The target is a transcriptional regulatory protein from Pseudomonadota.

Target sequence: MSQSEICPEFERINQVLARVGDRWSVLLVISMARNGASRFNELKHRLGISQRMLSVTLKALERDGLVVRTHYPEIPPKVEYALSEMGLSFHAAVDALGYWAVENLEAIDLARASYDEG

Starting minibinder sequence: MTIDELMKKPSFRKAMVKILKEELEKLDNGVSVEEVVKTNAVFGLALAEYGIDELKELYEKLKNE

In silico complex, binder last:
């Protein structure tokens, strides 16, 4: 009997938490939170990320509902990526982890130094 | 909290100058942005906040302080 059959919510929650651990997902969310709606080439240039990595990551974020891809039928056509409402709340959670890291940095440094000596 | 706000702390500014020097040199030597971001989360956060061109300009400003 698999772990997902015993507690199926763990697998779904784990998939969501894995998004937090995906470096480019987090960085793209931060970039769009700072700069707003962005075109693909604007994100690529701003971050220096490869086209392949950007494409894979944006598709994953769109699939999770964190990013909305909007097509404007202008001439020439325009496609923009922006955080959804859920994407903005995800950014807030990431920001909270950043605050925690800053608040605890000196204590972590001290603990590491103690461990390495002893 | 943003990198801009953290930069108000002198200790963070000093650490950021060191991080920018080391990681931007890796990029100049052909290490990909993906690889640099993989090993330095603070650089990645600064990159996402500023963008690569503005981050290089920030380093030039800070190293002359």
């Amino acid at each position: 009997m698999s772990q997902s059959e015993i507690c199926p919510e763990f697998e779904r929650i784990n998939q969501v938490l894995a998004r937090v651990g995906d470096r480019w997902s987090v960085l793209l969310v931060i970039s769009m939170a700072r700069n707003g709606a962005s075109r693909f080439n604007e994100l690529k240039h701003r971050l220096g990320i490869s086209q392949r990595m950007l494409s894979v990551t944006l598709k994953a974020l769109e699939r999770d509902g964190l990013v909305v891809r909007t097509h404007y039928p202008e001439i020439p056509p325009k496609v923009e990526y922006a955080l959804s409402e859920m994407g903005l709340s995800f950014h807030a959670a990431v920001d909270a982890l950043g605050y925690w890291a800053v608040e605890n940095l000196e204590a972590i440094d001290l603990a590491r130094a103690s461990y390495d000596e002893g | 909290m943003t990198i801009d706000e953290l930069m108000k702390k002198p200790s963070f500014r000093k650490a950021m100058v060191k991080i920018l020097k080391e990681e931007l040199e890796k990029l100049d030597n052909g290490v990909s942005v993906e690889e640099v971001v993989k090993t330095n989360a603070v650089f990645g956060l600064a990159l996402a906040e500023y963008g690569i061109d503005e981050l290089k300009e920030l380093y030039e400003k800070l190293k002359n302080e």

All structures and changes in binding described here come from computation, not from experiment.

## Step 1: L47M/G51L/I52L

In the starting design, our first reference, binder Leu47 rests against the target's own Leu47. Binder Gly51, in a loop, grazes target Arg46, and Ile52 makes a backbone-to-backbone hydrogen bond with that arginine. What does L47M/G51L/I52L do?

Prediction: Computed binding goes down sharply, and the variant cannot be placed reliably on the target. The loop may need glycine's small size or flexibility, though any of the edits could be responsible.

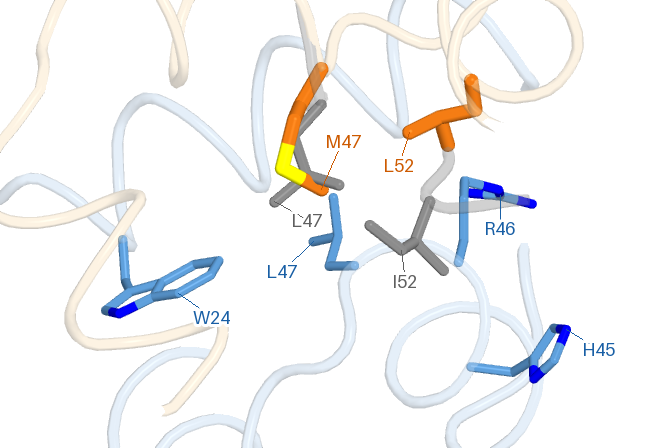
I52L and L47M overlaid on the reference pose near target Arg46 and Leu47, with old side chains gray, new ones orange and target residues blue. Dashes in these pictures mark polar contacts in a single prediction; a bond that most other predictions lack is treated as absent in the text.

## Step 2: E34S/V37I/D53N

On binder helix 3, Glu34 touches target Trp24 and hydrogen-bonds to Ser50, while Val37 meets target Arg23, Trp24 and Leu27. Binder Asp53 hydrogen-bonds to target His45. How does E34S/V37I/D53N compare?

Prediction: Predicted affinity is about unchanged, so the reference stays. Ser34 hydrogen-bonds to Trp24, Ile37 keeps valine's partners, and Asn53 has no lasting contact. The bonds to Ser50 and His45 appear dispensable in this combination.

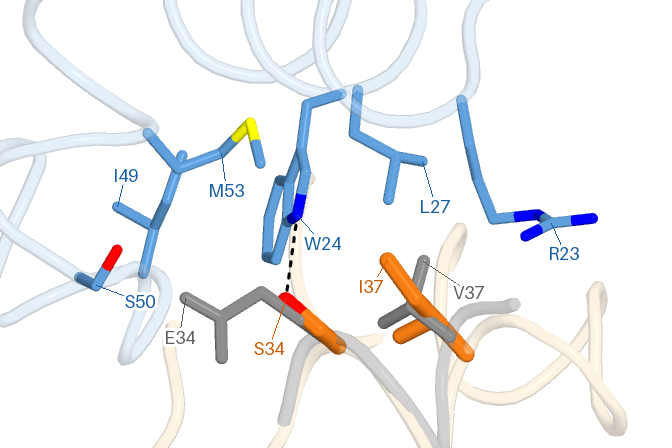
V37I and E34S with target Arg23, Trp24, Leu27 and Ser50.

## Step 3: D4N/A48D/D53E

Binder Asp4 forms a salt bridge with target Arg34. Ala48, on binder helix 4, lies against target Leu27 and Ile30, and Asp53 bonds to target His45. What follows from D4N/A48D/D53E?

Prediction: The variant is predicted to bind far worse, with no dependable pose. Burying aspartate against hydrophobic side chains is probably costly, and neutral Asn4 cannot form a salt bridge.

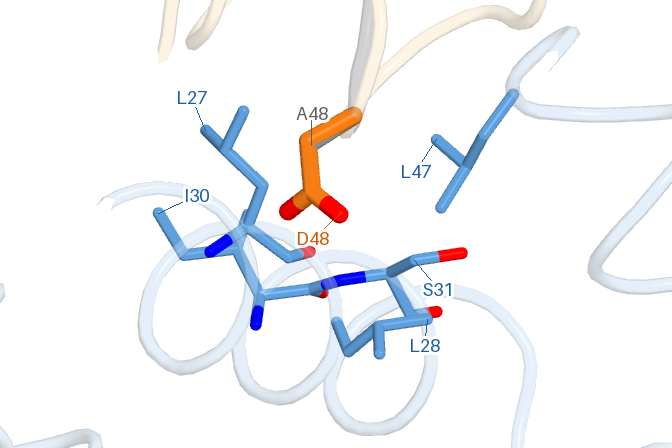
A48D overlaid on the reference pose, with target Leu27, Ile30 and Ser31.

## Step 4: L47M/A48F

Binder Leu47 contacts target Leu47, and binder Ala48 contacts target Leu27 and Ile30. What happens when L47M/A48F keeps both positions hydrophobic?

Prediction: Predicted affinity falls steeply, and the binder's position becomes uncertain. A phenyl ring may not fit where alanine's methyl group sits, although Met47 could also contribute.

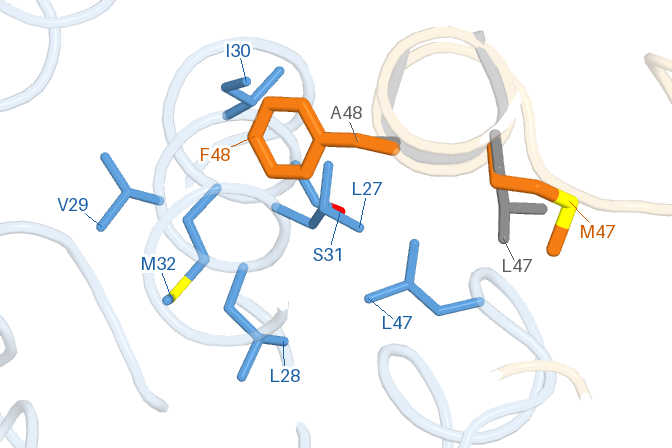
A48F and L47M overlaid on the reference pose, with target Leu27, Ile30 and Leu47.

## Step 5: A48Q/E49A

Next to binder Ala48 and its partners, target Leu27 and Ile30, binder Glu49 lies along target Arg34 and forms a salt bridge with it. How does A48Q/E49A fare?

Prediction: It is predicted to bind much worse, and no convincing complex emerges. Glutamine is likely too long and polar for alanine's place, while Ala49 gives up both charge and reach.

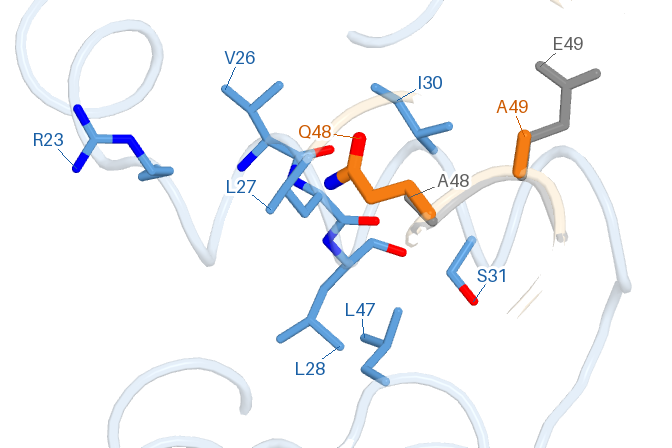
A48Q and E49A overlaid on the reference pose, with target Leu27, Ile30 and Ser31.

## Step 6: M1R/V33K/A48E

Binder Met1 touches target Tyr99 and hydrogen-bonds to it through the backbone. Binder Val33 sits against target Trp24 and Gly48, and binder Ala48 against target Leu27 and Ile30. What is the effect of M1R/V33K/A48E?

Prediction: Computed binding goes down by a wide margin, leaving no trustworthy pose. Each edit puts a charge at a nonpolar contact, a plausible cause that cannot be pinned on one position.

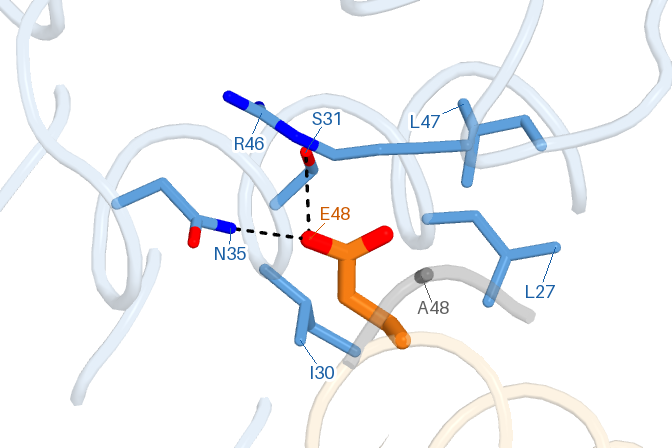
A48E with target Leu27, Ile30, Ser31 and Leu47.

## Step 7: T2I/E34D

Thr2, on binder helix 1, has no steady partner. Binder Glu34 touches target Trp24 and hydrogen-bonds to Ser50. What does T2I/E34D change?

Prediction: Predicted affinity rises greatly, and this variant becomes the reference. Ile2 settles against target Gly98, Tyr99 and Val102. The shorter Asp34 trades Ser50 for a salt bridge with target Arg23 and a hydrogen bond to Trp24.

Elsewhere, binder Met1 shifts toward target Ala33 and Arg34, Glu5 gains contact with target Tyr99, and Glu49 loses its salt bridge. Covering a hydrophobic patch and pairing opposite charges could both help, but their shares are unknown.

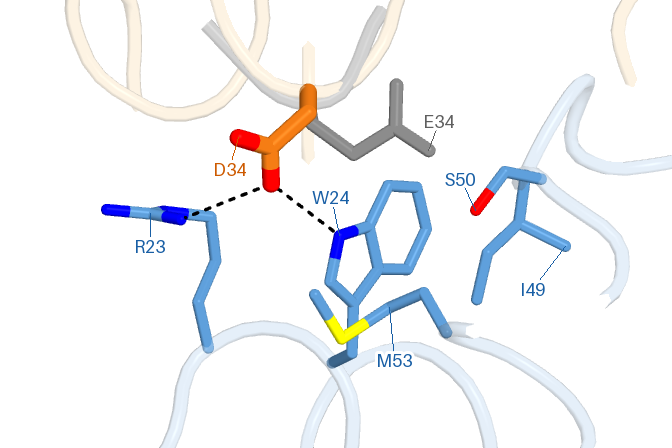
E34D with target Arg23, Trp24 and Ser50.

## Step 8: E5R/L6P/A48I

On binder helix 1, Glu5 contacts target Tyr99 and Leu6 contacts target Val102. Binder Ala48 still faces target Leu27 and Ile30. Where does E5R/L6P/A48I leave binding?

Prediction: The variant is predicted to bind far worse. Arg5 and Pro6 keep the old partners, and Arg5 adds a salt bridge to target Glu103. Ile48 leaves Ile30 and reaches target Ser31, Arg46 and Leu47, while the binder's Asp4 salt bridge and Asp34 bond to Trp24 vanish. Proline may strain the helix, and isoleucine's bulk may shift the binder, outweighing the added contacts.

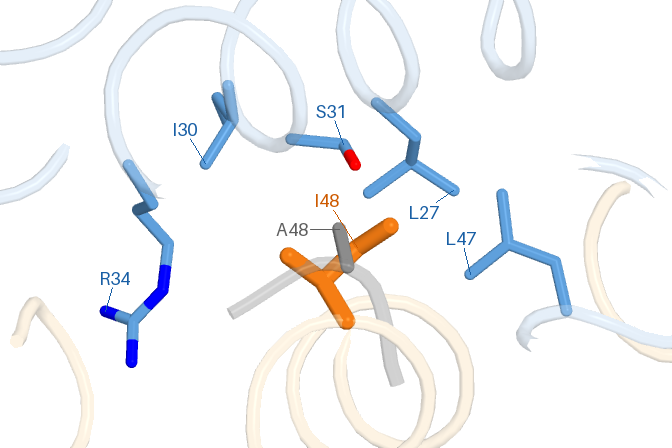
A48I with target Leu27, Ile30, Ser31 and Leu47.

## Step 9: G44A/E49L/G51V

Binder Gly44, on helix 4, and Gly51, in the following loop, only brush target Leu27 and Arg46, respectively. Binder Glu49 has a backbone hydrogen bond with target Arg34. What comes of G44A/E49L/G51V?

Prediction: Computed binding goes down heavily, and the binding mode is unresolved. As in step 1, Gly51 is replaced. Branched valine may not adopt the backbone shape this loop needs, though the edit is not tested alone.

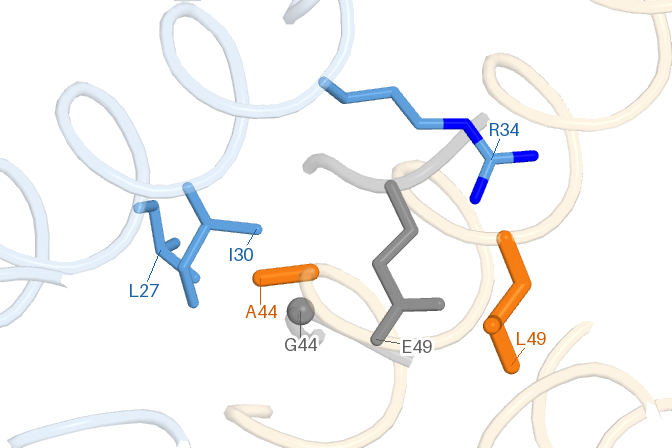
E49L and G44A overlaid on the reference pose, with target Leu27, Ile30 and Arg34.

## Step 10: G44N/A48F/G51Y

Binder Gly44 and Ala48 both face target Leu27, with Ala48 also touching Ile30, and binder Gly51 skims target Arg46. How does the design respond to G44N/A48F/G51Y?

Prediction: Predicted affinity falls a long way, with no credible placement. Each side chain grows where the binder runs close to the target, so crowding is a likely explanation.

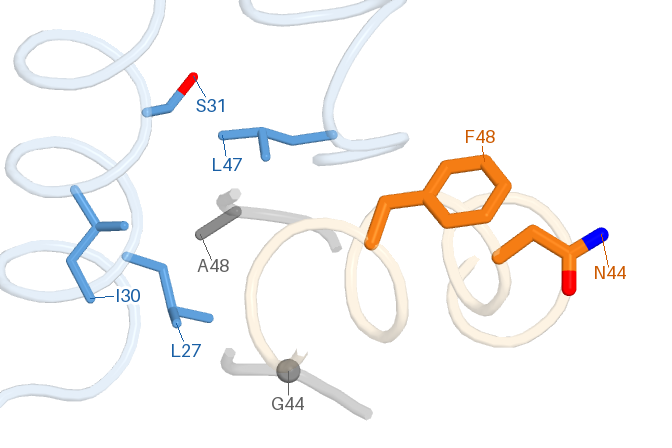
A48F and G44N overlaid on the reference pose, with target Leu27, Ile30 and Ser31.

## Step 11: M1A/G44A/E49L

Binder Met1 touches target Ala33, Arg34 and His91 and keeps its backbone bond with Tyr99. Binder Gly44 grazes target Leu27, and Glu49 bonds to target Arg34 through the backbone. What does M1A/G44A/E49L bring?

Prediction: The variant is predicted to bind better and is the new reference. Ala1 retains only the Tyr99 bond, Ala44 rests on Leu27, and Leu49 covers target Ile30 and Arg34. Fuller hydrophobic contact along helix 4 probably helps. G44A and E49L also appear in step 9, which points to G51V as the problem there, although position 1 differs too.

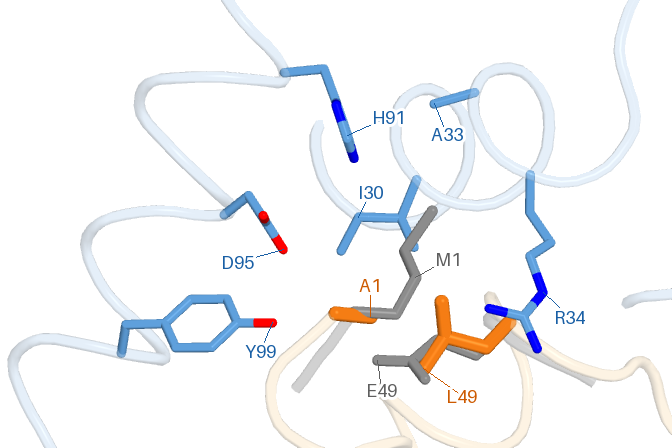
M1A and E49L with target Ile30, Arg34, His91 and Tyr99.

## Step 12: E25S/T39S

Neither Glu25, on binder helix 2, nor Thr39, on helix 3, has a persistent target contact. Does E25S/T39S matter?

Prediction: Computed binding holds about level, and the reference is kept. Neither serine engages the target, which probably explains the tolerance.

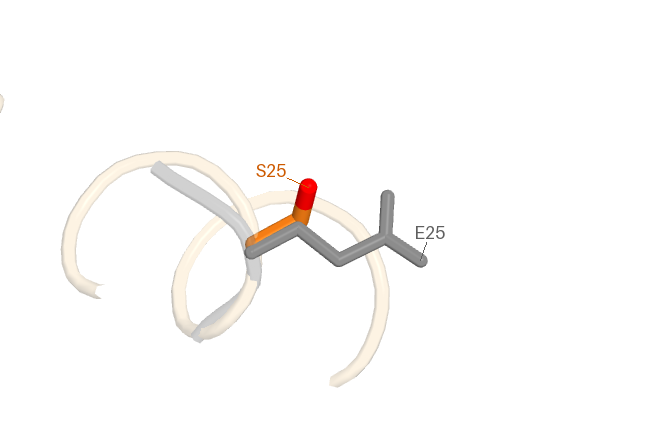
E25S, with no target residue near enough to draw.

## Step 13: E5R/V33N/D34S

Binder Glu5 touches target Tyr99, Val33 touches target Trp24 and Gly48, and Asp34 hydrogen-bonds to Trp24. What is expected of E5R/V33N/D34S?

Prediction: It is predicted to bind much worse, and its pose is unreliable. Ser34 is tolerated in step 2, on an earlier reference, so suspicion leans toward polar asparagine beside the tryptophan ring or the charge reversal at position 5.

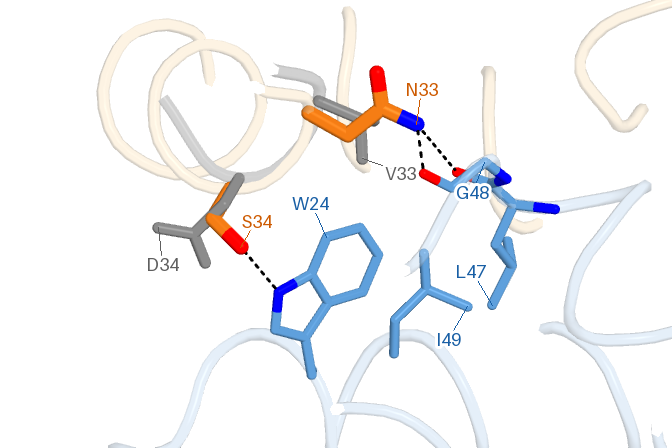
V33N and D34S with target Trp24 and Gly48.

## Step 14: I2M/V33T

Binder Ile2 covers target Gly98, Tyr99 and Val102, and binder Val33 lies against target Trp24 and Gly48. How does I2M/V33T turn out?

Prediction: Predicted affinity barely moves, so the reference stands. Both residues keep these partners. Met2 adds a backbone hydrogen bond with Tyr99, and Thr33 bonds to the Gly48 backbone. Methionine's hydrophobicity and threonine's valine-like shape likely preserve the fit, with no net gain from the extra bonds.

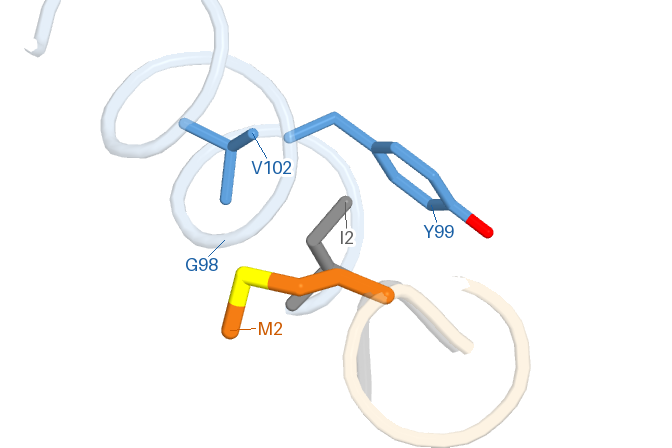
I2M with target Gly98, Tyr99 and Val102.

## Step 15: V37W/A48W/I52H

Binder Val37 contacts target Arg23, Trp24 and Leu27. Binder Ala48 meets target Leu27 and Ile30, and Ile52 pairs its backbone with that of target Arg46. What do the rings of V37W/A48W/I52H do?

Prediction: Computed binding goes down drastically, and no well-defined complex is found. Two tryptophans converging on Leu27 probably leave too little room for the helices to approach.

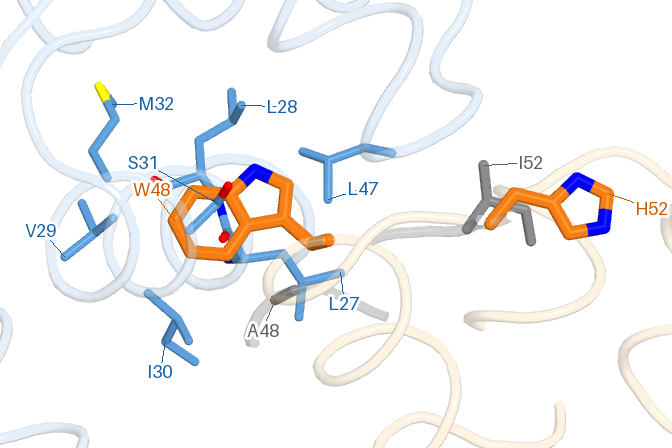
A48W and I52H overlaid on the reference pose, with target Leu27, Ile30 and Leu47.

## Step 16: E5R/V33A

Binder Glu5 lies against target Tyr99, and binder Val33 against target Trp24 and Gly48. Which way, if any, does E5R/V33A move binding?

Prediction: Predicted affinity falls. Both new residues keep the same partners, and binder Ile52 gains contact with target Leu47, so the contacts do not explain the loss. Alanine may cover Trp24 less fully, or Arg5, also present in steps 8 and 13, may be unfavorable.

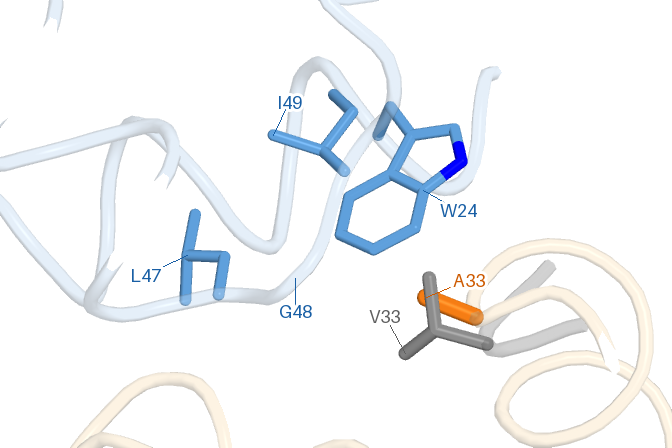
V33A with target Trp24 and Gly48.

## Step 17: K38G/Y50E/E54G

Binder Lys38 lies against target Arg23, Tyr50 on helix 4 just reaches target Arg34, and Glu54 on helix 5 has no stable partner. What results from K38G/Y50E/E54G?

Prediction: Computed binding goes up, making this the reference. Glu50 forms a salt bridge with Arg34, Gly38 hardly meets Arg23, and Gly54 stays unengaged. Binder Ala48 and Leu49 gain backbone hydrogen bonds with target Ser31 and Asn35, respectively. Binder Ile52 gains contact with target Leu47, while Asp53 loses contact with target His45. Adding a negative charge beside one arginine and removing a positive charge beside another may both help.

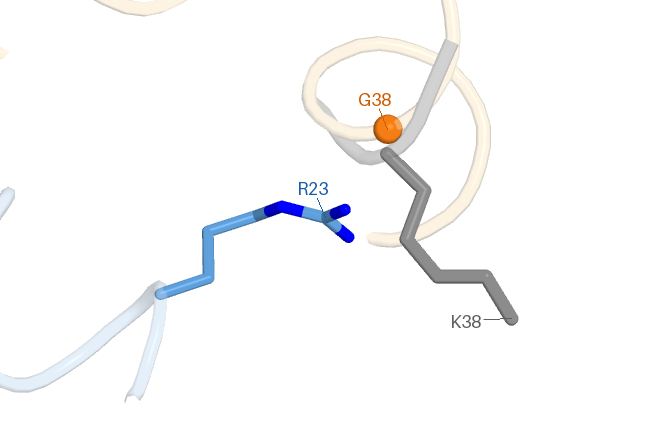
K38G with target Arg23.

## Step 18: L45Y/L49I

Binder Leu45 lightly touches target Ile30. Binder Leu49 covers target Ile30 and Arg34 and has a backbone bond with Asn35. What does L45Y/L49I do?

Prediction: The variant is predicted to bind far worse. Tyr45 presses against Ile30 and hydrogen-bonds to target Asp95, while Ile49 loses Ile30 but keeps its other partners. Tyrosine's bulk or isoleucine's earlier branch point may spoil the fit.

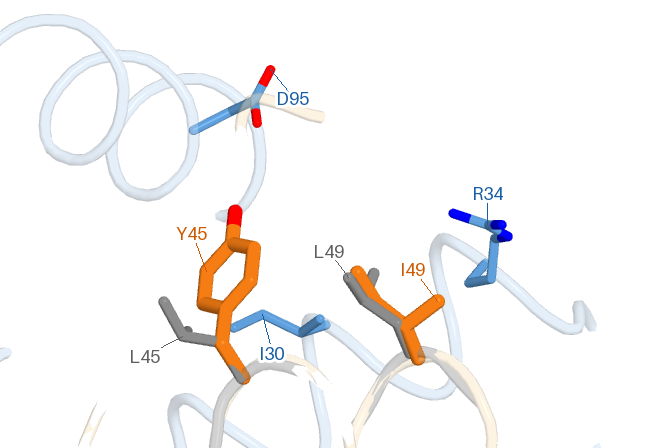
L49I and L45Y with target Ile30, Arg34 and Asp95.

## What the target wants

The best design is the reference from step 17, carrying T2I/E34D, M1A/G44A/E49L and K38G/Y50E/E54G. It is predicted to bind far better than the start, with a confidently modelled interface.

Final sequence: AIIDELMKKPSFRKAMVKILKEELEKLDNGVSVDEVVGTNAVFALALALEGIDGLKELYEKLKNE

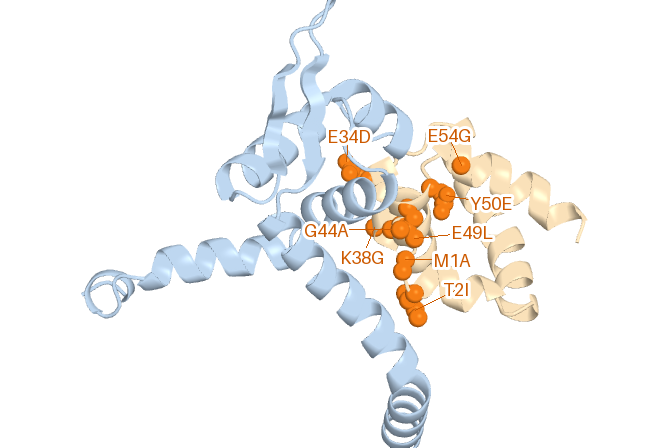
The whole final complex, with the target pale blue, the binder pale orange and side chains that differ from the start as orange spheres.

Because edits always come in groups, the preferences at single positions are inferences. The predictions favor a close hydrophobic fit along binder helix 4: small Ala44 and Ala48 against target Leu27, Leu49 over target Ile30 and Arg34, and Leu47 against target Leu47. Binder Ile52 adds a backbone bond to target Arg46.

On helix 1, they favor isoleucine or methionine at position 2, with Glu5 and Leu6 helping to cover target Tyr99 and Val102. Around target Trp24, they favor valine or similarly shaped threonine at binder position 33, a short hydrogen-bonding residue such as Asp34, and a modest branched side chain at 37. Acidic binder residues Asp4 and Glu50 complement target Arg34.

The predictions argue most consistently against enlarging binder Ala48, whether with a charged, polar or hydrophobic residue, and against replacing Gly51. They also disfavor the combinations containing Arg5, Pro6 or Met47, and the pairing of Tyr45 with Ile49. An added hydrogen bond or salt bridge does not by itself ensure higher predicted affinity.